The target is a bacterial acylphosphatase.

Target sequence: MSEIRKRIVFYGRVQGVGFRYTAKYLAQSLQLTGWVKNEWDGTVTMEIQGREPMINKLLVGLNQGHFITIEGMDTEEIPLEKESSFTVR

Starting antibody Fv, with heavy chain (HC) and light chain (LC) each numbered sequentially: VH: QVQLVQSGAEVKKPGASVKVSCKASGYNSNGVNIHWVRQAPGQGLEWMGYIMLSVGLTKYAQNFQDRVTMTRDTSISTAYMELSRLRSDDTAVYYCARAPRRPRYTGFYYWGQGTTVTVSS VL: DIVMSQSPSSLSASVGDRVTITCKSSQSLYYSGWDDNLLAWYQQKPGKSPKLLIYWASKRASGVPDRFSGSGSGTDFTLTISSLQPEDFATYYCQQSLSGYTFGQGTKLEIK

All structures and changes in binding described here are predictions, not measurements.

HC N33Y/Y105H is predicted to impair binding severely. In the starting design, HC N33 hydrogen-bonds to the backbone of target I70 and E71, and both it and HC Y105 pack against E71. The mutant cannot be placed reliably on the target. Tyrosine may be too bulky to replace an asparagine so close to the target backbone, but the effects of the two mutations cannot be separated. The start remains the working design.

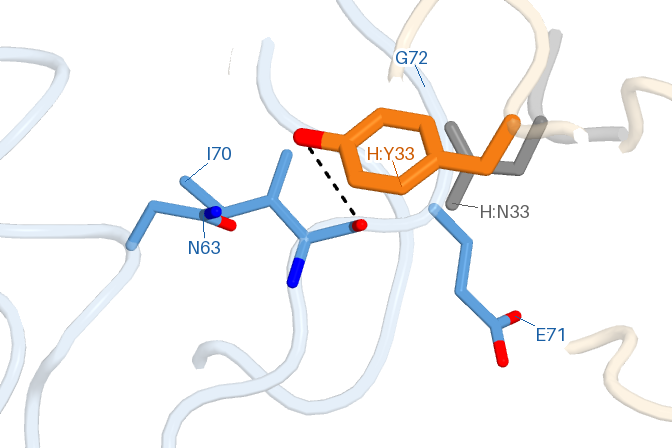
HC N33Y near target N63, I70, E71 and G72, with the old side chain in gray, the new one in orange and target residues in blue. The close-ups each come from a single predicted structure, whose polar contacts are dashed; the description keeps to bonds found in a majority of the models.

Predicted binding after HC N33K/LC Y31K is greatly reduced. LC Y31 normally lies against target R13, Q15 and V17 and hydrogen-bonds to the backbone of V14 and Q15. No dependable bound structure emerges for the mutant. Lysine plausibly suits this site poorly because it brings positive charge toward target R13, although the loss of HC N33 could matter as much.

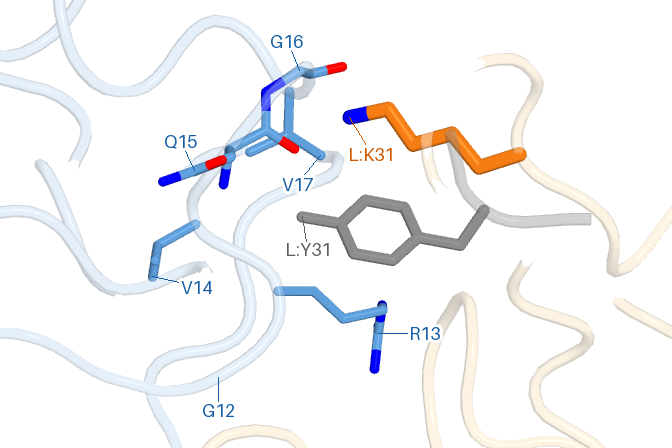
LC Y31K, laid onto the earlier design's pose, with target residues G12 through V17.

If LC Y31R/S99D is tested, it is expected to fall behind the working design. The packing and hydrogen bonds of LC Y31 give way to an arginine close to the like-charged target R13, and LC W34 shifts from target G12 and R13 to G42. LC position 99 stays peripheral as either serine or aspartate. Repulsion and the missing ring are therefore the likelier causes.

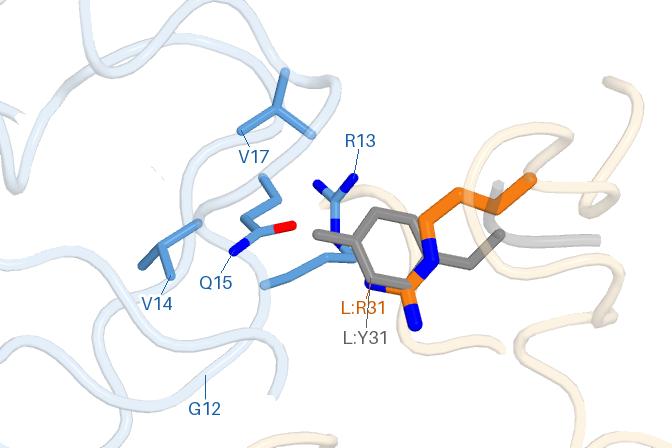
LC Y31R beside target R13, V14, Q15 and V17.

According to the prediction, the LC L98E mutant binds about as well as the working design. The backbone hydrogen bond to target R13 persists, while leucine's packing against that arginine is exchanged for a salt bridge. The charge pair may only repay the lost packing and the cost of stripping water from glutamate. The mutation is not kept.

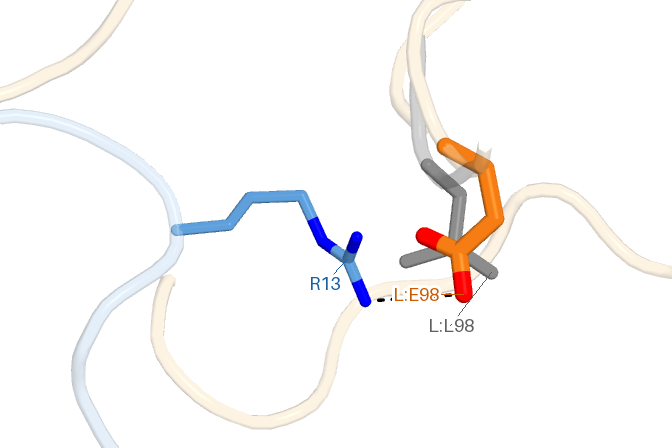
LC L98E beside target R13.

HC Y105R is a probable impairment in the model. Tyrosine packs against target E71, whereas arginine only grazes it and forms no salt bridge despite its complementary charge. Packing of HC L57 on target N63 and of LC Y101 on target T69 also disappears. The ring seems to provide a fit that a flexible, charged side chain does not reproduce.

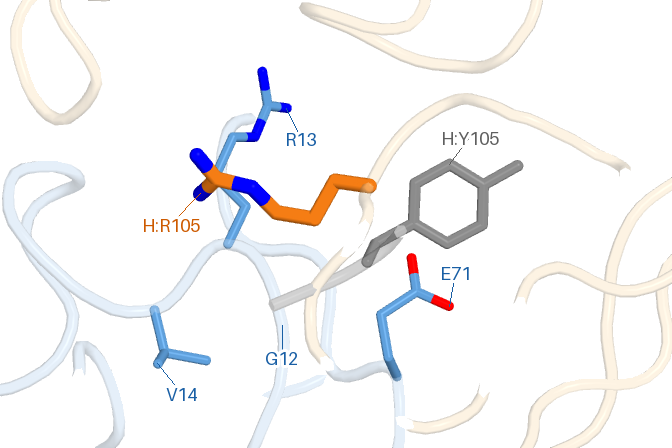
HC Y105R with target G12, R13, V14 and E71.

Computed binding after HC T58V/LC Y31S drops sharply, and the mutant's position on the target is uncertain. HC T58 bonds to target N63 through its backbone, which valine could in principle also do. Serine, however, is much too short to cover target R13, Q15 and V17 as LC Y31 does. This makes the LC mutation the stronger suspect, though it is not examined alone.

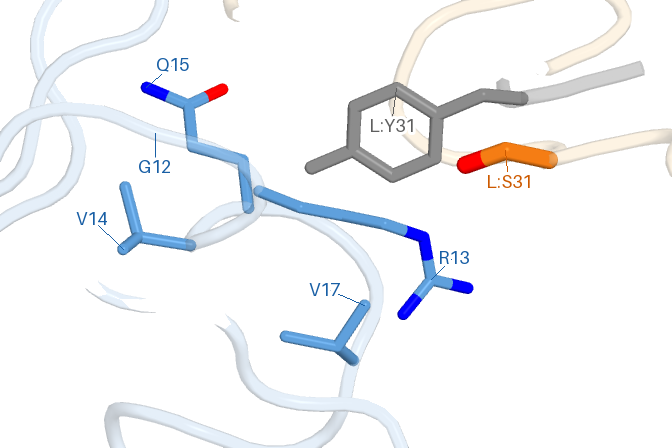
LC Y31S near target R13, V14, Q15 and V17.

If tested, HC Y50I is expected to come out roughly level with the working design. Tyrosine's hydrogen bond to target N63 is lost, and isoleucine scarcely reaches target I70. HC M52 and L57 also lose their packing on N63, and HC N33 its bond to the I70 backbone. New contacts may compensate: HC M52 meets target M73, and HC K59 bonds to the target N63 backbone. The working design retains tyrosine.

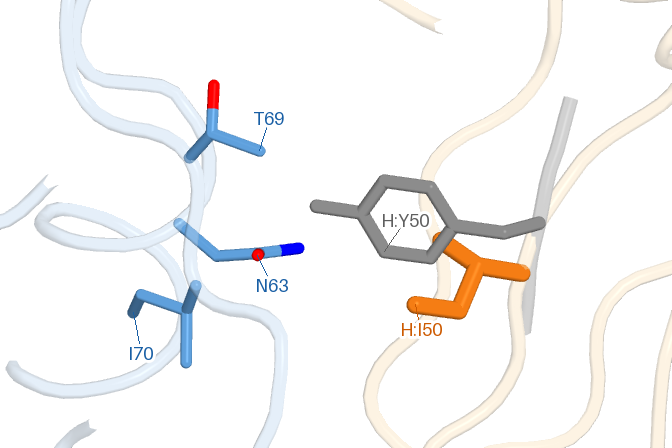
HC Y50I with target N63, T69 and I70.

The prediction has HC P103I/LC Y31E binding less well than the working design. HC I103 extends proline's contact with target T43 to D41 and G42. LC E31 still rests against target R13 but lacks tyrosine's other contacts, and LC W34 and L38 both lose their packing on R13. Every substitution of LC Y31, whether positive, negative or small, accompanies a decline. That suggests a need for tyrosine's shape and hydrogen bonding, although each comes with a second mutation.

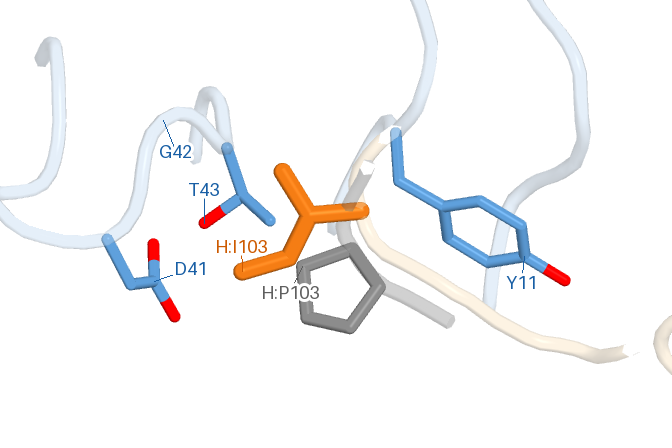
HC P103I among target Y11, D41, G42 and T43.

HC K59I/LC S99E is modelled as a probable loss in binding. HC K59 hydrogen-bonds to the backbone of target I68. Isoleucine's side chain cannot do so and settles against target N63, which loses its contacts with HC L57 and T58. LC E99 has no lasting contact, where serine brushed target R13. Disruption around N63 and I68 is a reasonable explanation, but the glutamate may also contribute.

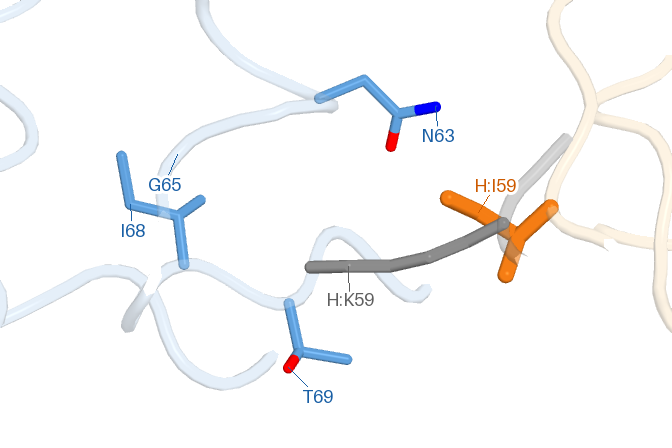
HC K59I near target N63, G65, I68 and T69.

Predicted binding after HC G31S/R102G is essentially unchanged. Serine gives up the backbone-to-backbone hydrogen bond between HC G31 and target M73, while HC position 102 remains at the fringe of target Y11. Some packing on target T43, V17 and R13 is lost, and HC Y50 gains a bond to the target I70 backbone. The contacts do not readily explain the neutral result, and neither mutation is carried forward.

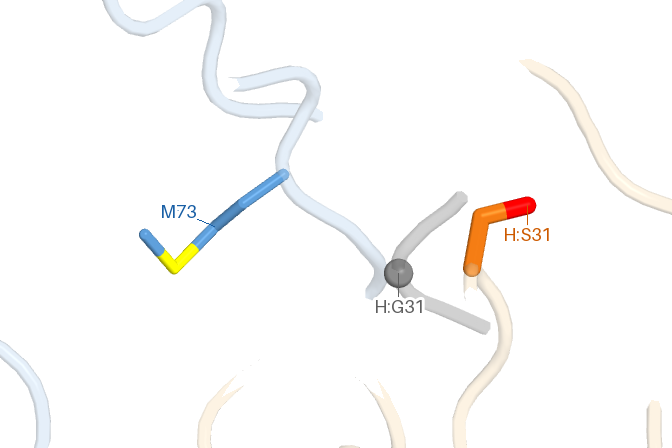
HC G31S beside target M73.

If HC R102K is tested, it is expected to come out ahead of the working design. Arginine and lysine alike make only glancing contact with target Y11, so the benefit is presumably indirect. HC N33 gains a backbone-to-backbone hydrogen bond with target E71, and HC M52 moves from target N63 onto G72 and M73, while LC Y31 loses contact with target V17. Closer seating against the target strand containing E71 may account for the gain. This mutant becomes the working design.

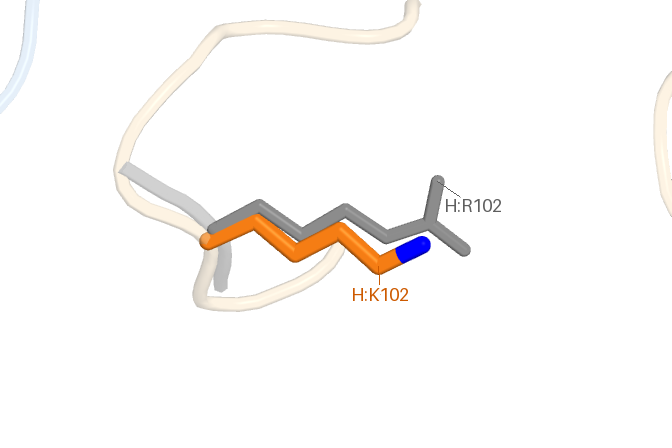
HC R102K, with no target residue close enough to be drawn.

According to the prediction, HC A99V binds better than the working design. Alanine has no stable contact with the target, whereas the larger valine packs against target E71. HC N33 switches a hydrogen bond from the backbone of E71 to its side chain, HC H35 also bonds to E71, and HC R101 meets target Y11. HC V55 and Y105 lose their packing on target M73 and E71, respectively. Valine may fill a gap and hold the glutamate among its polar partners. It is carried forward with HC K102.

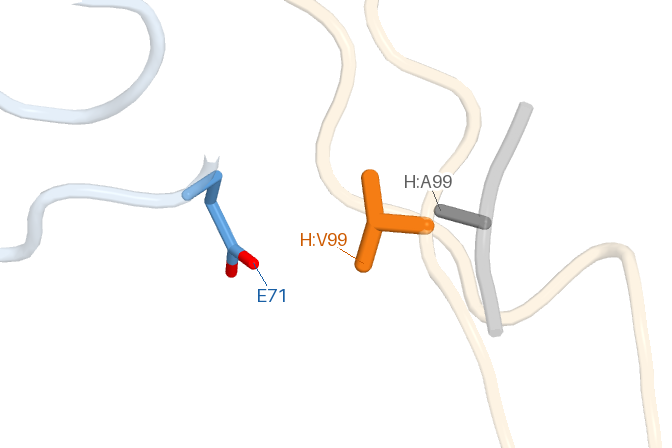
HC A99V beside target E71.

LC G33A is predicted to be a wash. The added methyl group packs against target Q15, which glycine hardly reaches, and the rest of the interface is unchanged. So small a contact with a polar residue is apparently worth little alone, and the working design stays as it is.

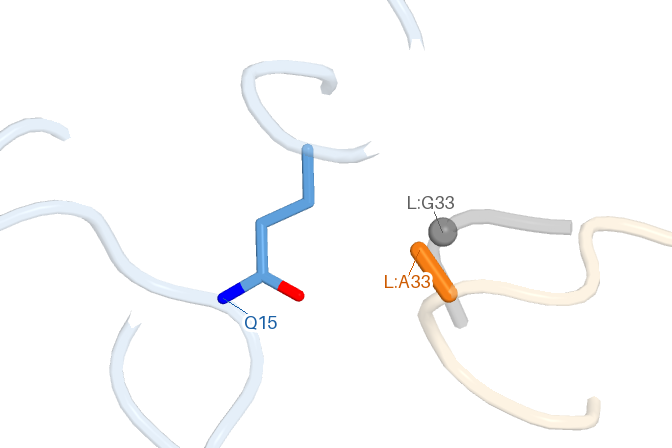
LC G33A beside target Q15.

Modelled binding after HC V99R is reduced. Arginine keeps the packing on target E71 and adds a salt bridge, but HC N33 and H35 lose their hydrogen bonds to that side chain, with N33 returning to its backbone. HC M52 also leaves target I70. The long side chain probably disturbs a polar arrangement worth more than the new charge pair. Among alanine, valine and arginine, the intermediate size fares best.

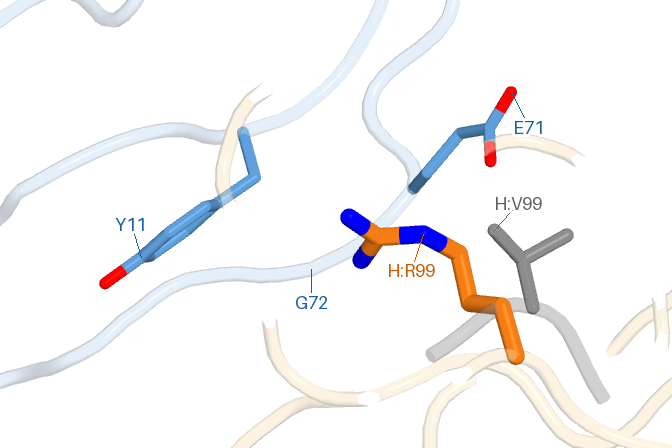
HC V99R with target Y11, E71 and G72.

In a test, HC G31T is expected to trail the working design. Its backbone hydrogen bond to target M73 survives, but HC N33 loses its bond to the target E71 side chain and HC M52 its packing on target G72. Since serine was tolerated here in an earlier double mutant, glycine may not be essential. The branched threonine more likely nudges the loop out of position.

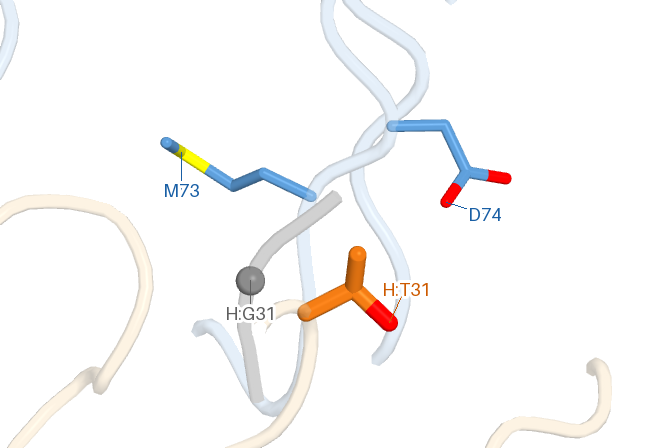
HC G31T near target M73 and D74.

The prediction puts HC M52I below the working design. Methionine spans target I70, G72 and M73, whereas isoleucine reaches I70 and M73 but misses G72. Renewed packing of HC V55 on M73 does not make up the difference. Both side chains are hydrophobic, so shape is the likely distinction: a long, flexible chain can follow the target strand across its glycine.

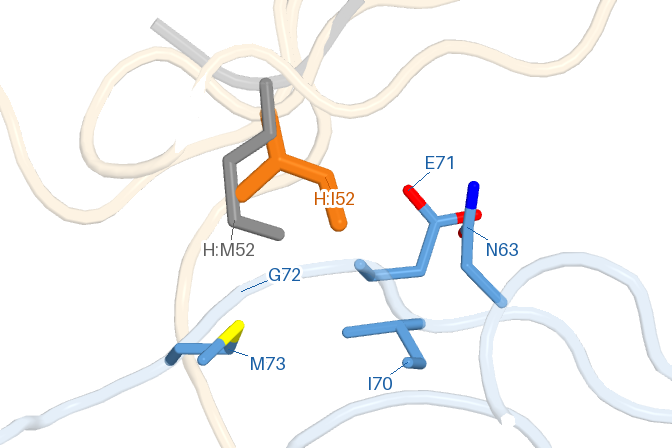
HC M52I with target N63 and I70 through M73.

HC G56N/LC G33A is computed to be a probable improvement. HC N56 lightly touches target V60, where glycine made no lasting contact, and LC A33 again packs against target Q15. HC M52 loses contact with target I70, and LC Y31 with target V14 and V17, so the contacts offer no clear reason for the gain. Because LC G33A alone was neutral in the same background, HC G56N appears responsible, either by itself or together with the alanine. Both enter the working design.

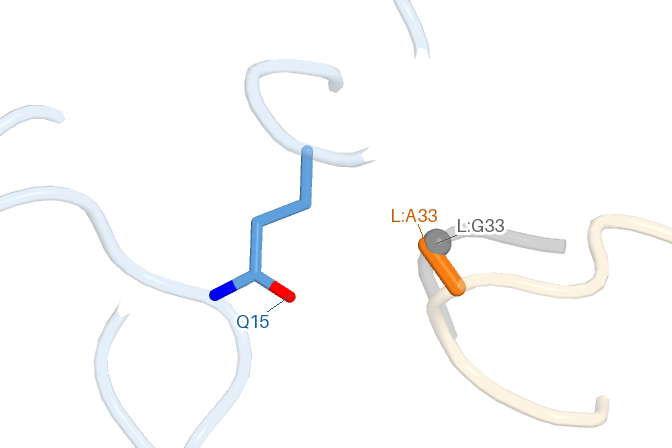
LC G33A in the double mutant, beside target Q15.

Predicted binding after HC R104Q is reduced. Arginine hydrogen-bonds to the backbone of target W40 and D41 and packs against D41, while the shorter glutamine rests on target Y11 instead. HC P103 loses its packing on D41, and HC R101 its packing on target G72 and D74. HC K59 gains a bond to the target G65 backbone, evidently too little to compensate. HC R104 seems to anchor its loop and is retained.

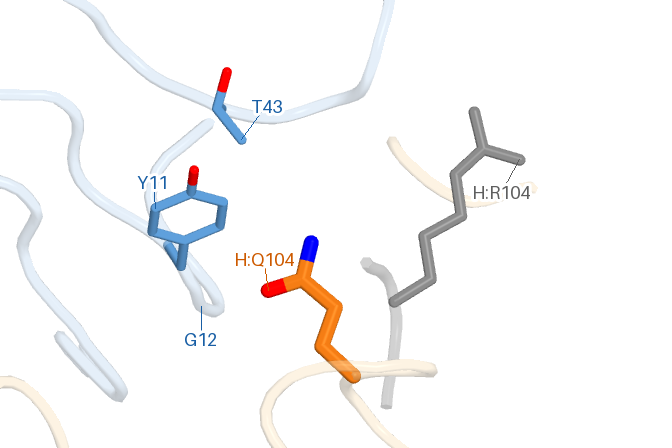
HC R104Q, with the old binder laid onto the new pose, near target Y11, G12 and T43.

The best design overall carries HC G56N/A99V/R102K and LC G33A. It is predicted to bind far better than the start, with a confidently modelled interface.

Final sequence: VH: QVQLVQSGAEVKKPGASVKVSCKASGYNSNGVNIHWVRQAPGQGLEWMGYIMLSVNLTKYAQNFQDRVTMTRDTSISTAYMELSRLRSDDTAVYYCARVPRKPRYTGFYYWGQGTTVTVSS VL: DIVMSQSPSSLSASVGDRVTITCKSSQSLYYSAWDDNLLAWYQQKPGKSPKLLIYWASKRASGVPDRFSGSGSGTDFTLTISSLQPEDFATYYCQQSLSGYTFGQGTKLEIK

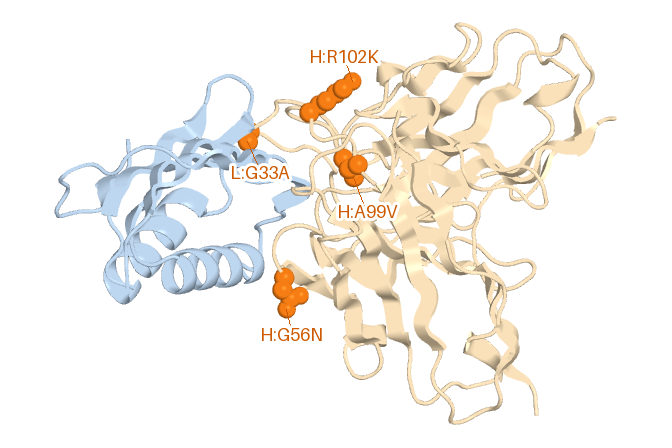
The whole final complex, with the target in pale blue, the binder in pale orange and side chains that differ from the start as orange spheres.

The predictions favor a binder that fits closely along the target strand from I70 to D74. Target E71 is best served by hydrogen-bond donors at HC N33, HC H35 and LC Y101, with a compact hydrophobic valine at HC 99. Farther along, HC G31 pairs with the backbone of target M73, a flexible HC M52 covers G72 and M73, and HC R101 forms a salt bridge with D74. On the target helix, hydrophobic HC L57 lies against L59, V60 and N63.

The target loops call for a tyrosine at LC 31 against R13 and Q15, supported by hydrophobic LC W34 and L38. They also suit long donors that reach the backbone: HC K59 for target I68, and HC R104 for target W40 and D41. At the margins, the predictions prefer HC K102, and HC N56 alongside LC A33, although these residues make little direct contact.

The changes to avoid are branched residues at HC 31 and 52, shortening HC R104 to glutamine and, on the evidence of double mutants, replacing HC N33, HC K59 or LC Y31. Opposite charge alone is a poor guide. Glutamate beside target R13 brings no predicted gain, and arginine beside target E71 brings a predicted loss, so shape and existing hydrogen bonds should take priority.